Nanobody design against a Lagenidium giganteum chromo domain-containing protein

The target is a chromo domain-containing protein from Lagenidium giganteum, possibly a single domain of it: MRAPPPVLDRDGNPHYHVEAIVDARWKKGDLELQVKWLGYLTSQNTWESAEALRRDCPDVVRACEADHPRWFARA

The starting binder is a nanobody, numbered sequentially along its chain: QVQLVETGGGLVQAGGSLRLSCVASGGTSRIVALGWFRQAPGKERDFVAGIIISDGKTYYQDSVKGRFTISRDNAKNTVYLQMNSLKPEDTAVYYCKAHAPISPNSPLLYAVWGRGTLVTVSS

Predicted complex (target, then binder):
């Protein structure tokens, strides 16, 4: 299955569609979430800022937080 | 690597029109998005208009909607910005920007900027 087209945000940056959030890490006090992209392979997952994902994909992040609340708690 | 060259800038009176062109070269079949940005003196570079290559969907900053039109040649290596009803506040250097995958079929994109073309709108 090929990826659907990206969309542009208000700043003119293209964004692909998130299929799932599959991991989390803290990097220098910032939460990053590993994203599985719709229409891309799992080997192509990327680490994205949780702050940016909340702005762009709030429903996906909210569902992830409900399933994995400990990921969002700073260790 | 993708390279971008803008042309079509110049001096025009308020209410006038200009058409900007952006010619892309070097690996252009991988471009996923093209856009126009502008930077007025002392200000940050702002989004103006953009187009997603695969579905042709266009996007506009609110202040230019209805006056500016982004379009693309079917040959895929030139994007245009038709600017109508120009106002002095449209005065800026206009930049073309392209996004392309960092490697084949990657969801990660890199951006390339053109060098800009000056548009001056006099009252």
């Amino acid at each position: 299955m090929r990826a659907p087209p990206p969309v542009l945000d208000r700043d003119g940056n293209p964004h692909y569609h998130v299929e799932a959030i599959v991991d989390a890490r803290w990097k220098k006090g910032d939460l990053e979430l590993q994203v599985k992209w719709l229409g891309y392979l799992t080997s192509q997952n990327t680490w994205e800022s949780a702050e940016a994902l909340r702005r762009d994909c709030p429903d996906v992040v909210r569902a992830c937080e409900a399933d994995h609340p400990r990921w969002f708690a700073r260790a | 690597q993708v390279q971008l060259v803008e042309t079509g800038g110049g001096l025009v009176q308020a209410g006038g029109s200009l058409r900007l062109s952006c010619v892309a070269s070097g690996g252009t079949s991988r471009i996923v998005a093209l856009g126009w940005f502008r930077q007025a003196p002392g200000k940050e570079r702002d989004f103006v208009a953009g187009i997603i290559i695969s579905d042709g969907k266009t996007y506009y900053q609110d202040s230019v909607k209805g006056r500016f039109t982004i379009s693309r040649d079917n040959a895929k290596n030139t994007v245009y910005l038709q600017m109508n009803s120009l106002k002095p506040e449209d005065t800026a250097v206009y930049y073309c920007k392209a996004h392309a995958p960092i490697s084949p079929n990657s969801p990660l994109l890199y951006a390339v900027w053109g060098r800009g073309t000056l548009v001056t709108v006099s009252s």

All structures here, and all verdicts on whether a replacement helps or harms binding, are computed rather than measured.

1. What does Leu34Met/Lys57Arg/Pro107Phe do to the starting nanobody? Prediction: it binds better and becomes the running best. In the binder's CDR3 loop, Pro107 lay against target Trp37, Tyr40 and Gln44. Phe107 trades Gln44 for Tyr16 and Thr46, and its backbone hydrogen-bonds to target Glu48. Binder Ser106 also bonds to Glu48, Leu108 moves from target Thr46 to Glu48 and Ala52, and Asn105 loses its bond to target Gln44. A large ring plausibly suits this aromatic patch, though the accompanying replacements, neither in steady contact, could contribute.

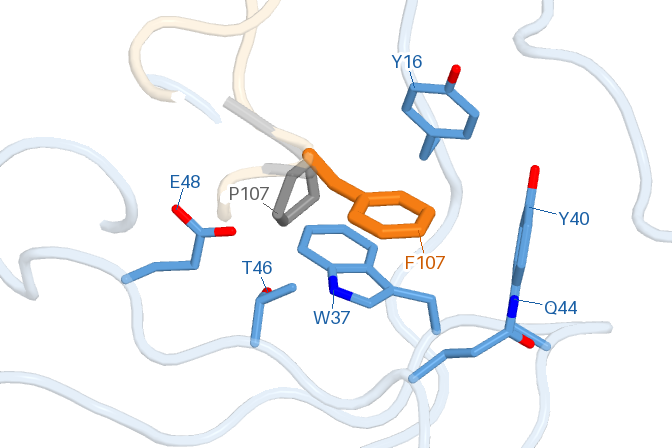
Pro107Phe near target Tyr16, Trp37, Tyr40 and Glu48, with the old binder overlaid on the new pose; old side chains are gray, new ones orange and target residues blue. The close-ups each come from a single predicted structure, whose polar contacts are dashed; the text goes by what most predictions agree on, which may be fewer bonds.

2. How does Val32Tyr/Gly50Ser/Tyr59Asn compare with the running best? Prediction: it is less likely to bind, by the model. In CDR1, Tyr32 extends valine's contact with target Pro6 to Pro4 and Leu8 and bonds to the Pro6 backbone. In CDR2, Ser50 only grazes target Leu8, as glycine did, while Asn59 gives up tyrosine's hold on it. The pose shifts, and binder Ala33, Phe37 and Phe47 leave target Pro14, Gly12 and Leu8 respectively, perhaps outweighing the gains.

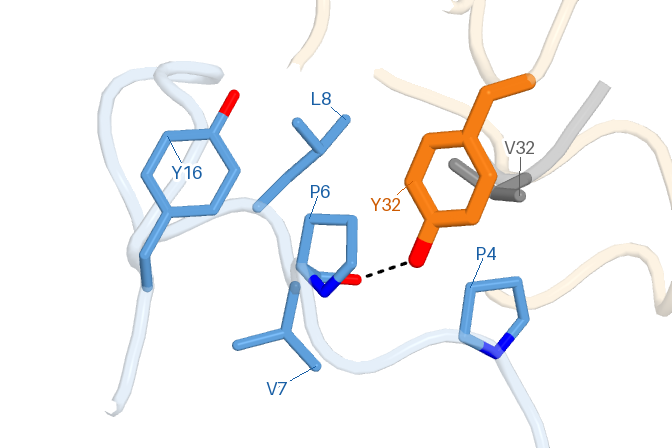
Val32Tyr with target Pro4, Pro6 and Leu8.

3. What follows from Asn105Thr/Phe107Pro? Prediction: the variant binds far worse. Thr105 gains hydrogen bonds to target Gln44, but the restored proline loses target Tyr16 and Thr46. The binder's bonds to Glu48 vanish too, which fits the idea that Phe107 holds this loop in place.

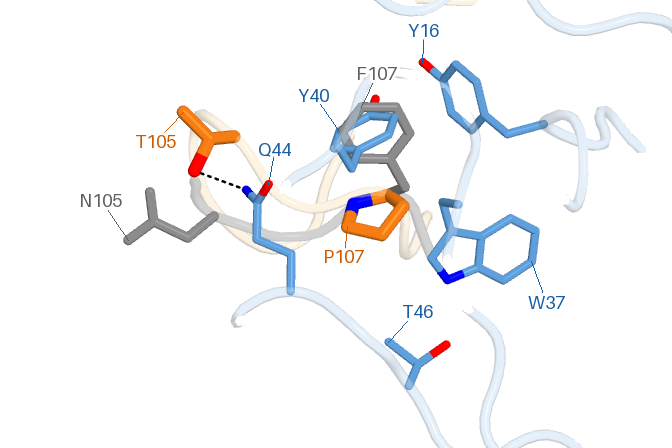
Phe107Pro/Asn105Thr near target Trp37, Tyr40 and Gln44, with the old binder overlaid on the new pose.

4. What about His99Gln/Ser106Arg? Prediction: binding is much less likely, by the model. Binder His99 rested on target Pro14, and Ser106 bonded to target Glu48. Arginine might seem a natural partner for glutamate, but the variant cannot be placed reliably, so neither replacement can be singled out.

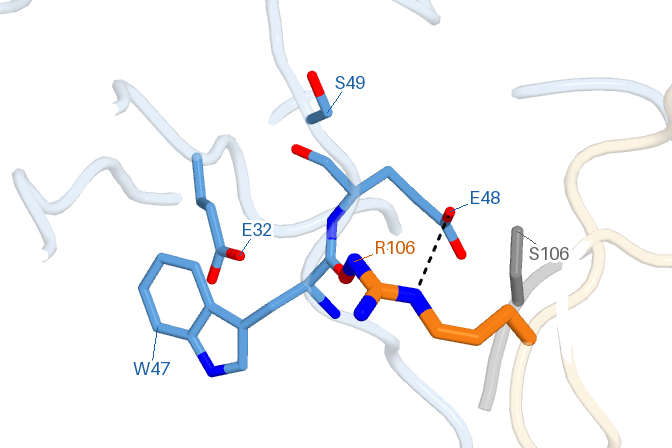
Ser106Arg with target Trp47, Glu48 and Ser49.

5. How does Lys97Gln/Phe107Tyr fare? Prediction: it binds far worse. Tyr107 keeps phenylalanine's contacts, while the shorter, uncharged Gln97 loses lysine's hydrogen bond to target Asn13. That loss or an awkwardly placed tyrosine hydroxyl could matter, but the contacts hardly explain so large a drop.

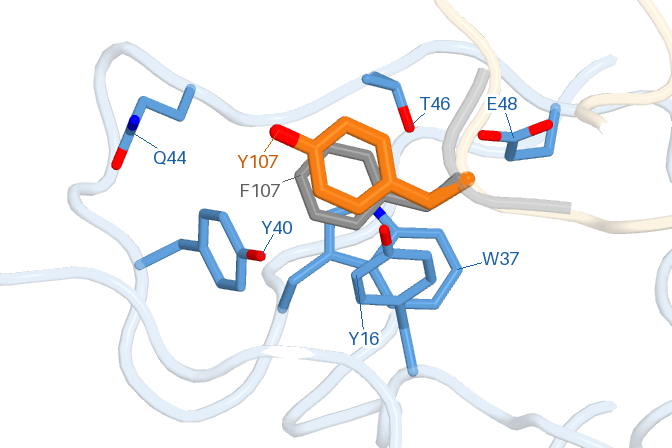
Phe107Tyr with target Tyr16, Trp37, Tyr40 and Glu48.

6. What is the effect of Gly50Glu/Ser106Leu/Leu109Ile? Prediction: this design is far less likely to bind, by the model. Its pose is uncertain. Glu50 puts a charge where glycine skimmed hydrophobic target Leu8, and Leu106 lacks serine's hydroxyl for target Glu48. Ile109 reshapes the side chain that lay on target Pro14 and Tyr16. Any of these might be responsible.

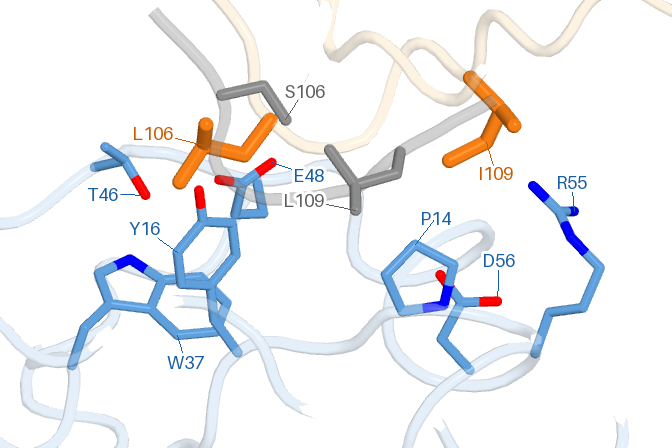
Leu109Ile/Ser106Leu overlaid on the earlier pose, with target Pro14, Tyr16 and Glu48.

7. What happens with Gly50Tyr/Asn105Gly/Leu109Thr? Prediction: it binds much worse. Tyr50 reaches target Leu8 and Pro14, but binder Ile52 loses Leu8 and Phe47 loses target Asp11. Gly105 stays marginal, like asparagine. The small, polar Thr109 leaves target Tyr16 and only brushes Pro14, suggesting that this spot favors a longer nonpolar side chain.

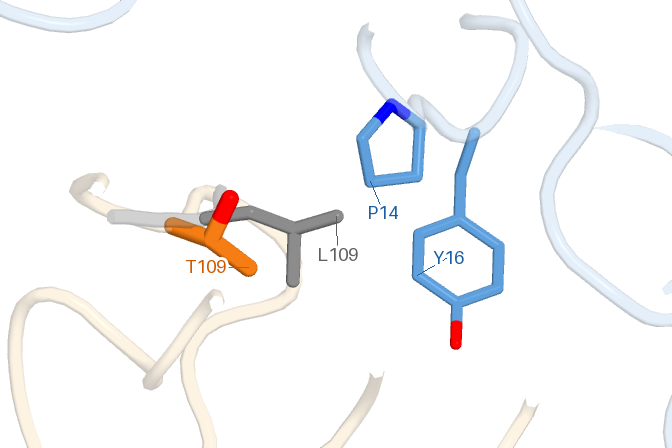
Leu109Thr with target Pro14 and Tyr16.

8. Where does Tyr59Phe/Ser106Asn/Phe107Val lead? Prediction: binding becomes far less likely, by the model. No dependable pose emerges. Phe59 retains the ring that met target Leu8, but Asn106 alters a bonding partner of target Glu48, and valine is probably too small to span the aromatic patch as Phe107 does.

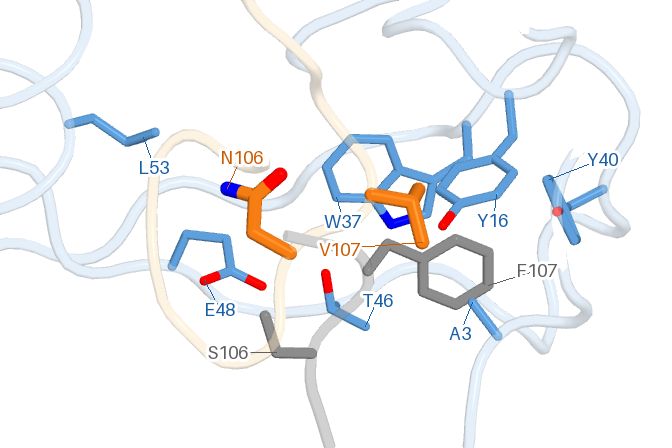
Phe107Val/Ser106Asn with target Tyr16, Trp37, Tyr40 and Glu48.

9. And Val32Phe/Tyr59His/Phe107Asn? Prediction: the nanobody binds far worse. Its placement is unresolved. Phe32 adds bulk where valine met target Pro6, while His59 and Asn107 put more polar groups where rings covered target Leu8 and the Trp37 patch. Poorer hydrophobic burial is a possible cause.

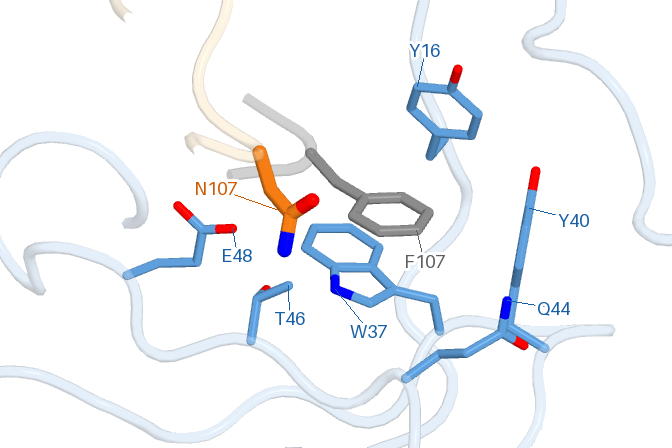
Phe107Asn overlaid on the earlier pose, with target Tyr16, Trp37 and Tyr40.

10. What comes of Val32Ile/Ile52Leu/Tyr59Trp? Prediction: it binds worse. Trp59 keeps target Leu8, but Ile32 loosens on target Pro6, and Leu52 holds Pro6 while losing Leu8. The binder's framework residues Phe37 and Phe47 lose target Gly12 and Leu8 respectively. All the replacements preserve hydrophobic character, so shape seems to matter here.

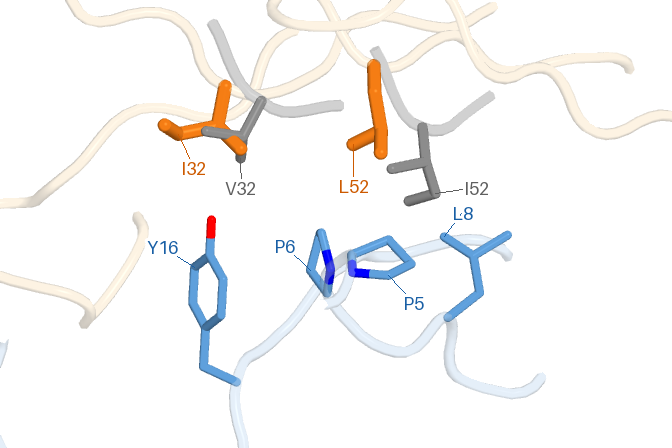
Ile52Leu/Val32Ile with target Pro6 and Leu8.

11. How does Asn105Gln/Phe107Tyr/Leu109Ile perform? Prediction: it is much less likely to bind, by the model. Tyr107 leaves target Tyr40 and Thr46 for the helical Ala52, Leu53 and Asp56, bonding to Glu48 and Asp56. Gln105 remains peripheral, Ile109 adds target Pro6, and binder Phe47 loses target Leu8. The new contacts apparently do not compensate for the rearrangement.

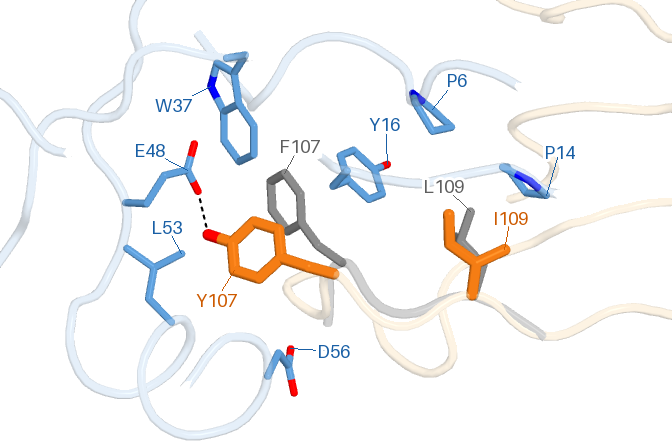
Phe107Tyr/Leu109Ile near target Tyr16, Trp37, Glu48 and Asp56, with the old binder overlaid on the new pose.

12. What does Ile52Val/Asn105Gln/Leu109Ile bring? Prediction: far worse binding. The model finds no trustworthy arrangement. Val52 shortens the side chain bridging target Pro6 and Leu8, Gln105 lengthens a marginal one, and Ile109 moves a branch beside target Pro14 and Tyr16. These look mild, and the cause is unclear.

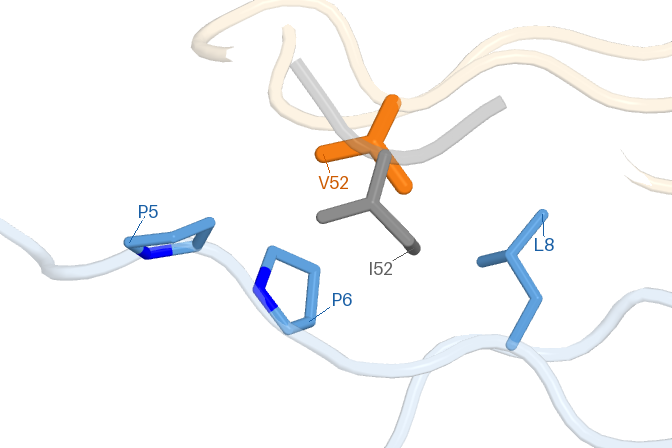
Ile52Val with target Pro5, Pro6 and Leu8.

13. What is the result of Ser54Lys/Tyr59Phe/Leu108Arg? Prediction: the design binds much worse. Lys54 hardly meets the target, like serine, and Phe59 lies on target Val7 and Leu8. Arg108 gives up leucine's contacts with target Ala52 and Leu53 and only skims Glu48, which loses its bonds to binder Ser106 and Phe107. A charge seems ill suited to this nonpolar helix face.

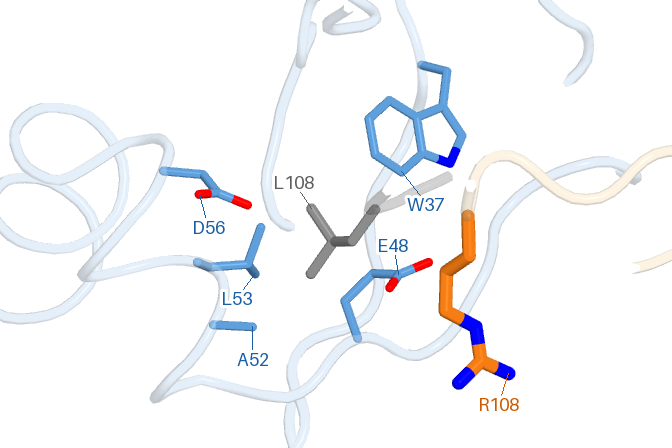
Leu108Arg with target Glu48, Ala52 and Leu53.

14. What does His99Phe/Pro104Ser/Leu109Met do? Prediction: it is more likely to bind, by the model, and becomes the running best. Phe99 keeps histidine's contact with target Pro14 and adds Asn13. Flexible Met109 retains target Pro14 and Tyr16, while position 104 stays off the interface. A closer nonpolar fit around Pro14 may explain the gain, though no replacement is isolated. Binder Lys97 loses its bond to Asn13, so that bond appears dispensable.

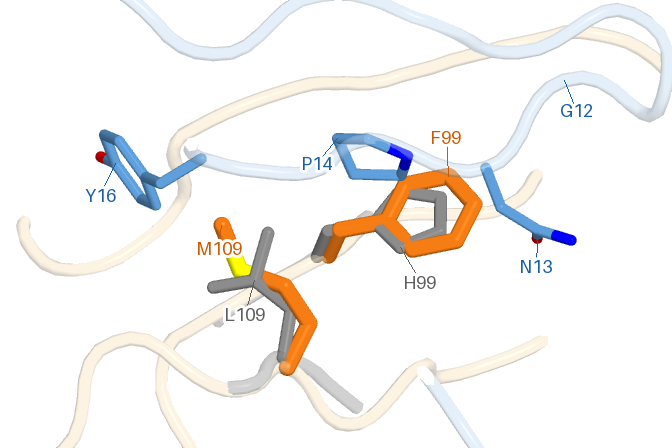
Leu109Met/His99Phe with target Asn13, Pro14 and Tyr16.

15. How does Ser106Asp/Phe107Leu/Leu108Ile compare with that design? Prediction: it binds far worse. With no reliable pose, explanations are tentative. Asp106 could repel target Glu48, Leu107 removes the ring from the aromatic patch, and Ile108 changes the shape facing target Ala52 and Leu53.

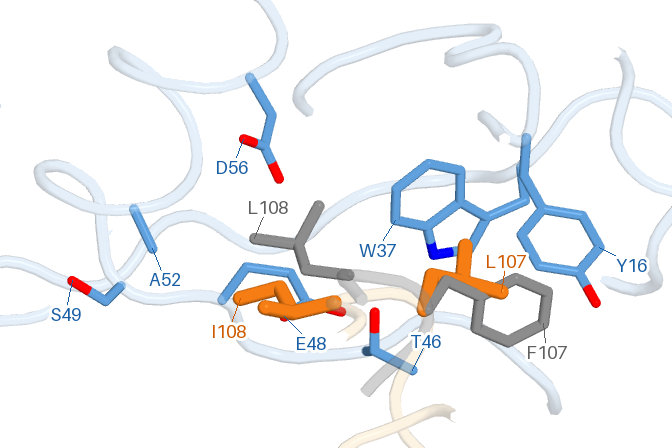
Phe107Leu/Leu108Ile overlaid on the earlier pose, with target Trp37, Glu48 and Ala52.

16. What about Ile52Trp/Tyr59Arg/Leu108Arg? Prediction: it is far less likely to bind, by the model. The complex is poorly defined. Trp52 may crowd target Pro6 and Leu8, and the arginines bring charge to positions that covered target Val7 and Leu8, and Ala52 and Leu53.

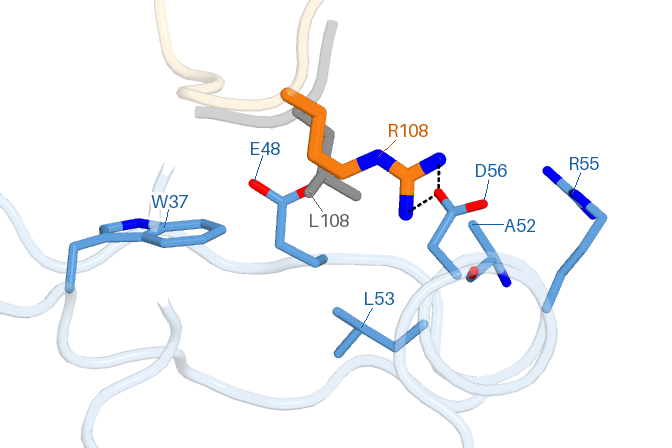
Leu108Arg with target Glu48, Ala52, Leu53 and Asp56.

17. What happens with Ala100Leu/Ile102Leu? Prediction: it binds better and becomes the running best. Neither CDR3 position touches the target consistently, before or after, although binder Val32 regains contact with target Pro6. The leucines may steady the loop, but the contacts offer little explanation.

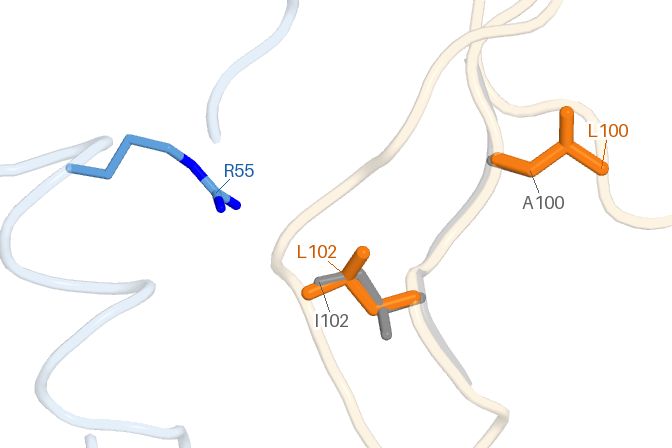
Ile102Leu/Ala100Leu with target Arg55.

18. How does Ala33Arg/Ile52Leu/Ser106Asn fare? Prediction: it binds much worse. No convincing pose is found. Arg33 puts a long, charged side chain where alanine sat against target Pro14, and may not fit. Leu52 and Asn106 also alter the partners of target Leu8 and Glu48.

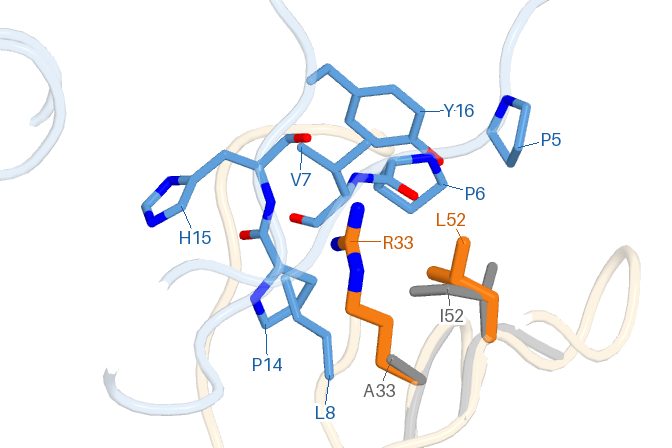
Ala33Arg/Ile52Leu overlaid on the earlier pose, with target Pro6, Leu8 and Pro14.

The overall best comes from step 17 and carries Leu34Met/Lys57Arg/His99Phe/Ala100Leu/Ile102Leu/Pro104Ser/Pro107Phe/Leu109Met. It has a confidently modelled interface and is predicted to bind far better than the starting nanobody: QVQLVETGGGLVQAGGSLRLSCVASGGTSRIVAMGWFRQAPGKERDFVAGIIISDGRTYYQDSVKGRFTISRDNAKNTVYLQMNSLKPEDTAVYYCKAFLPLSSNSFLMYAVWGRGTLVTVSS

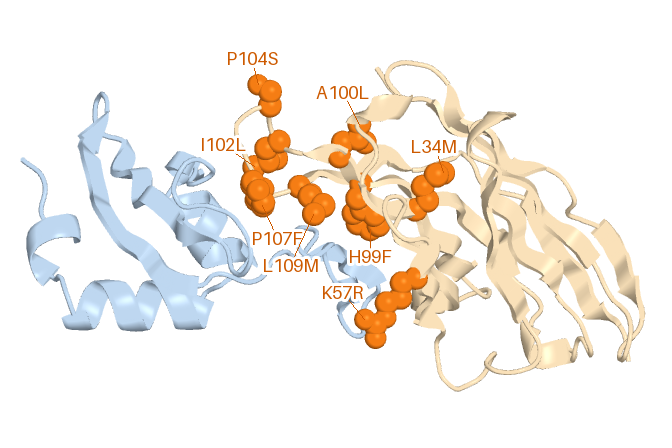
The whole final complex, with the target pale blue, the binder pale orange and side chains that differ from the start as orange spheres.

What does this target want from a binder? The predictions favor a largely nonpolar surface with CDR3 as its anchor. Binder Phe107 sits among target Tyr16, Trp37 and Tyr40, and both its backbone and the small, polar Ser106 hydrogen-bond to target Glu48. Binder Leu108 covers target Ala52 and Leu53, while small Ala33, aromatic Phe99 and long, nonpolar Met109 surround target Pro14. Along the target's Pro5 to Gly12 stretch, the predictions favor keeping binder Val32, Phe37, Phe47, Ile52, Asp55 and Tyr59.

They disfavor replacing binder Gly50, Ile52, Ser106 or Phe107, even with similar residues, and putting charge at binder positions 33, 59 or 108. Extra hydrogen bonds are not favored when existing packing is lost. Because every step combined replacements, these preferences for individual positions remain inferences.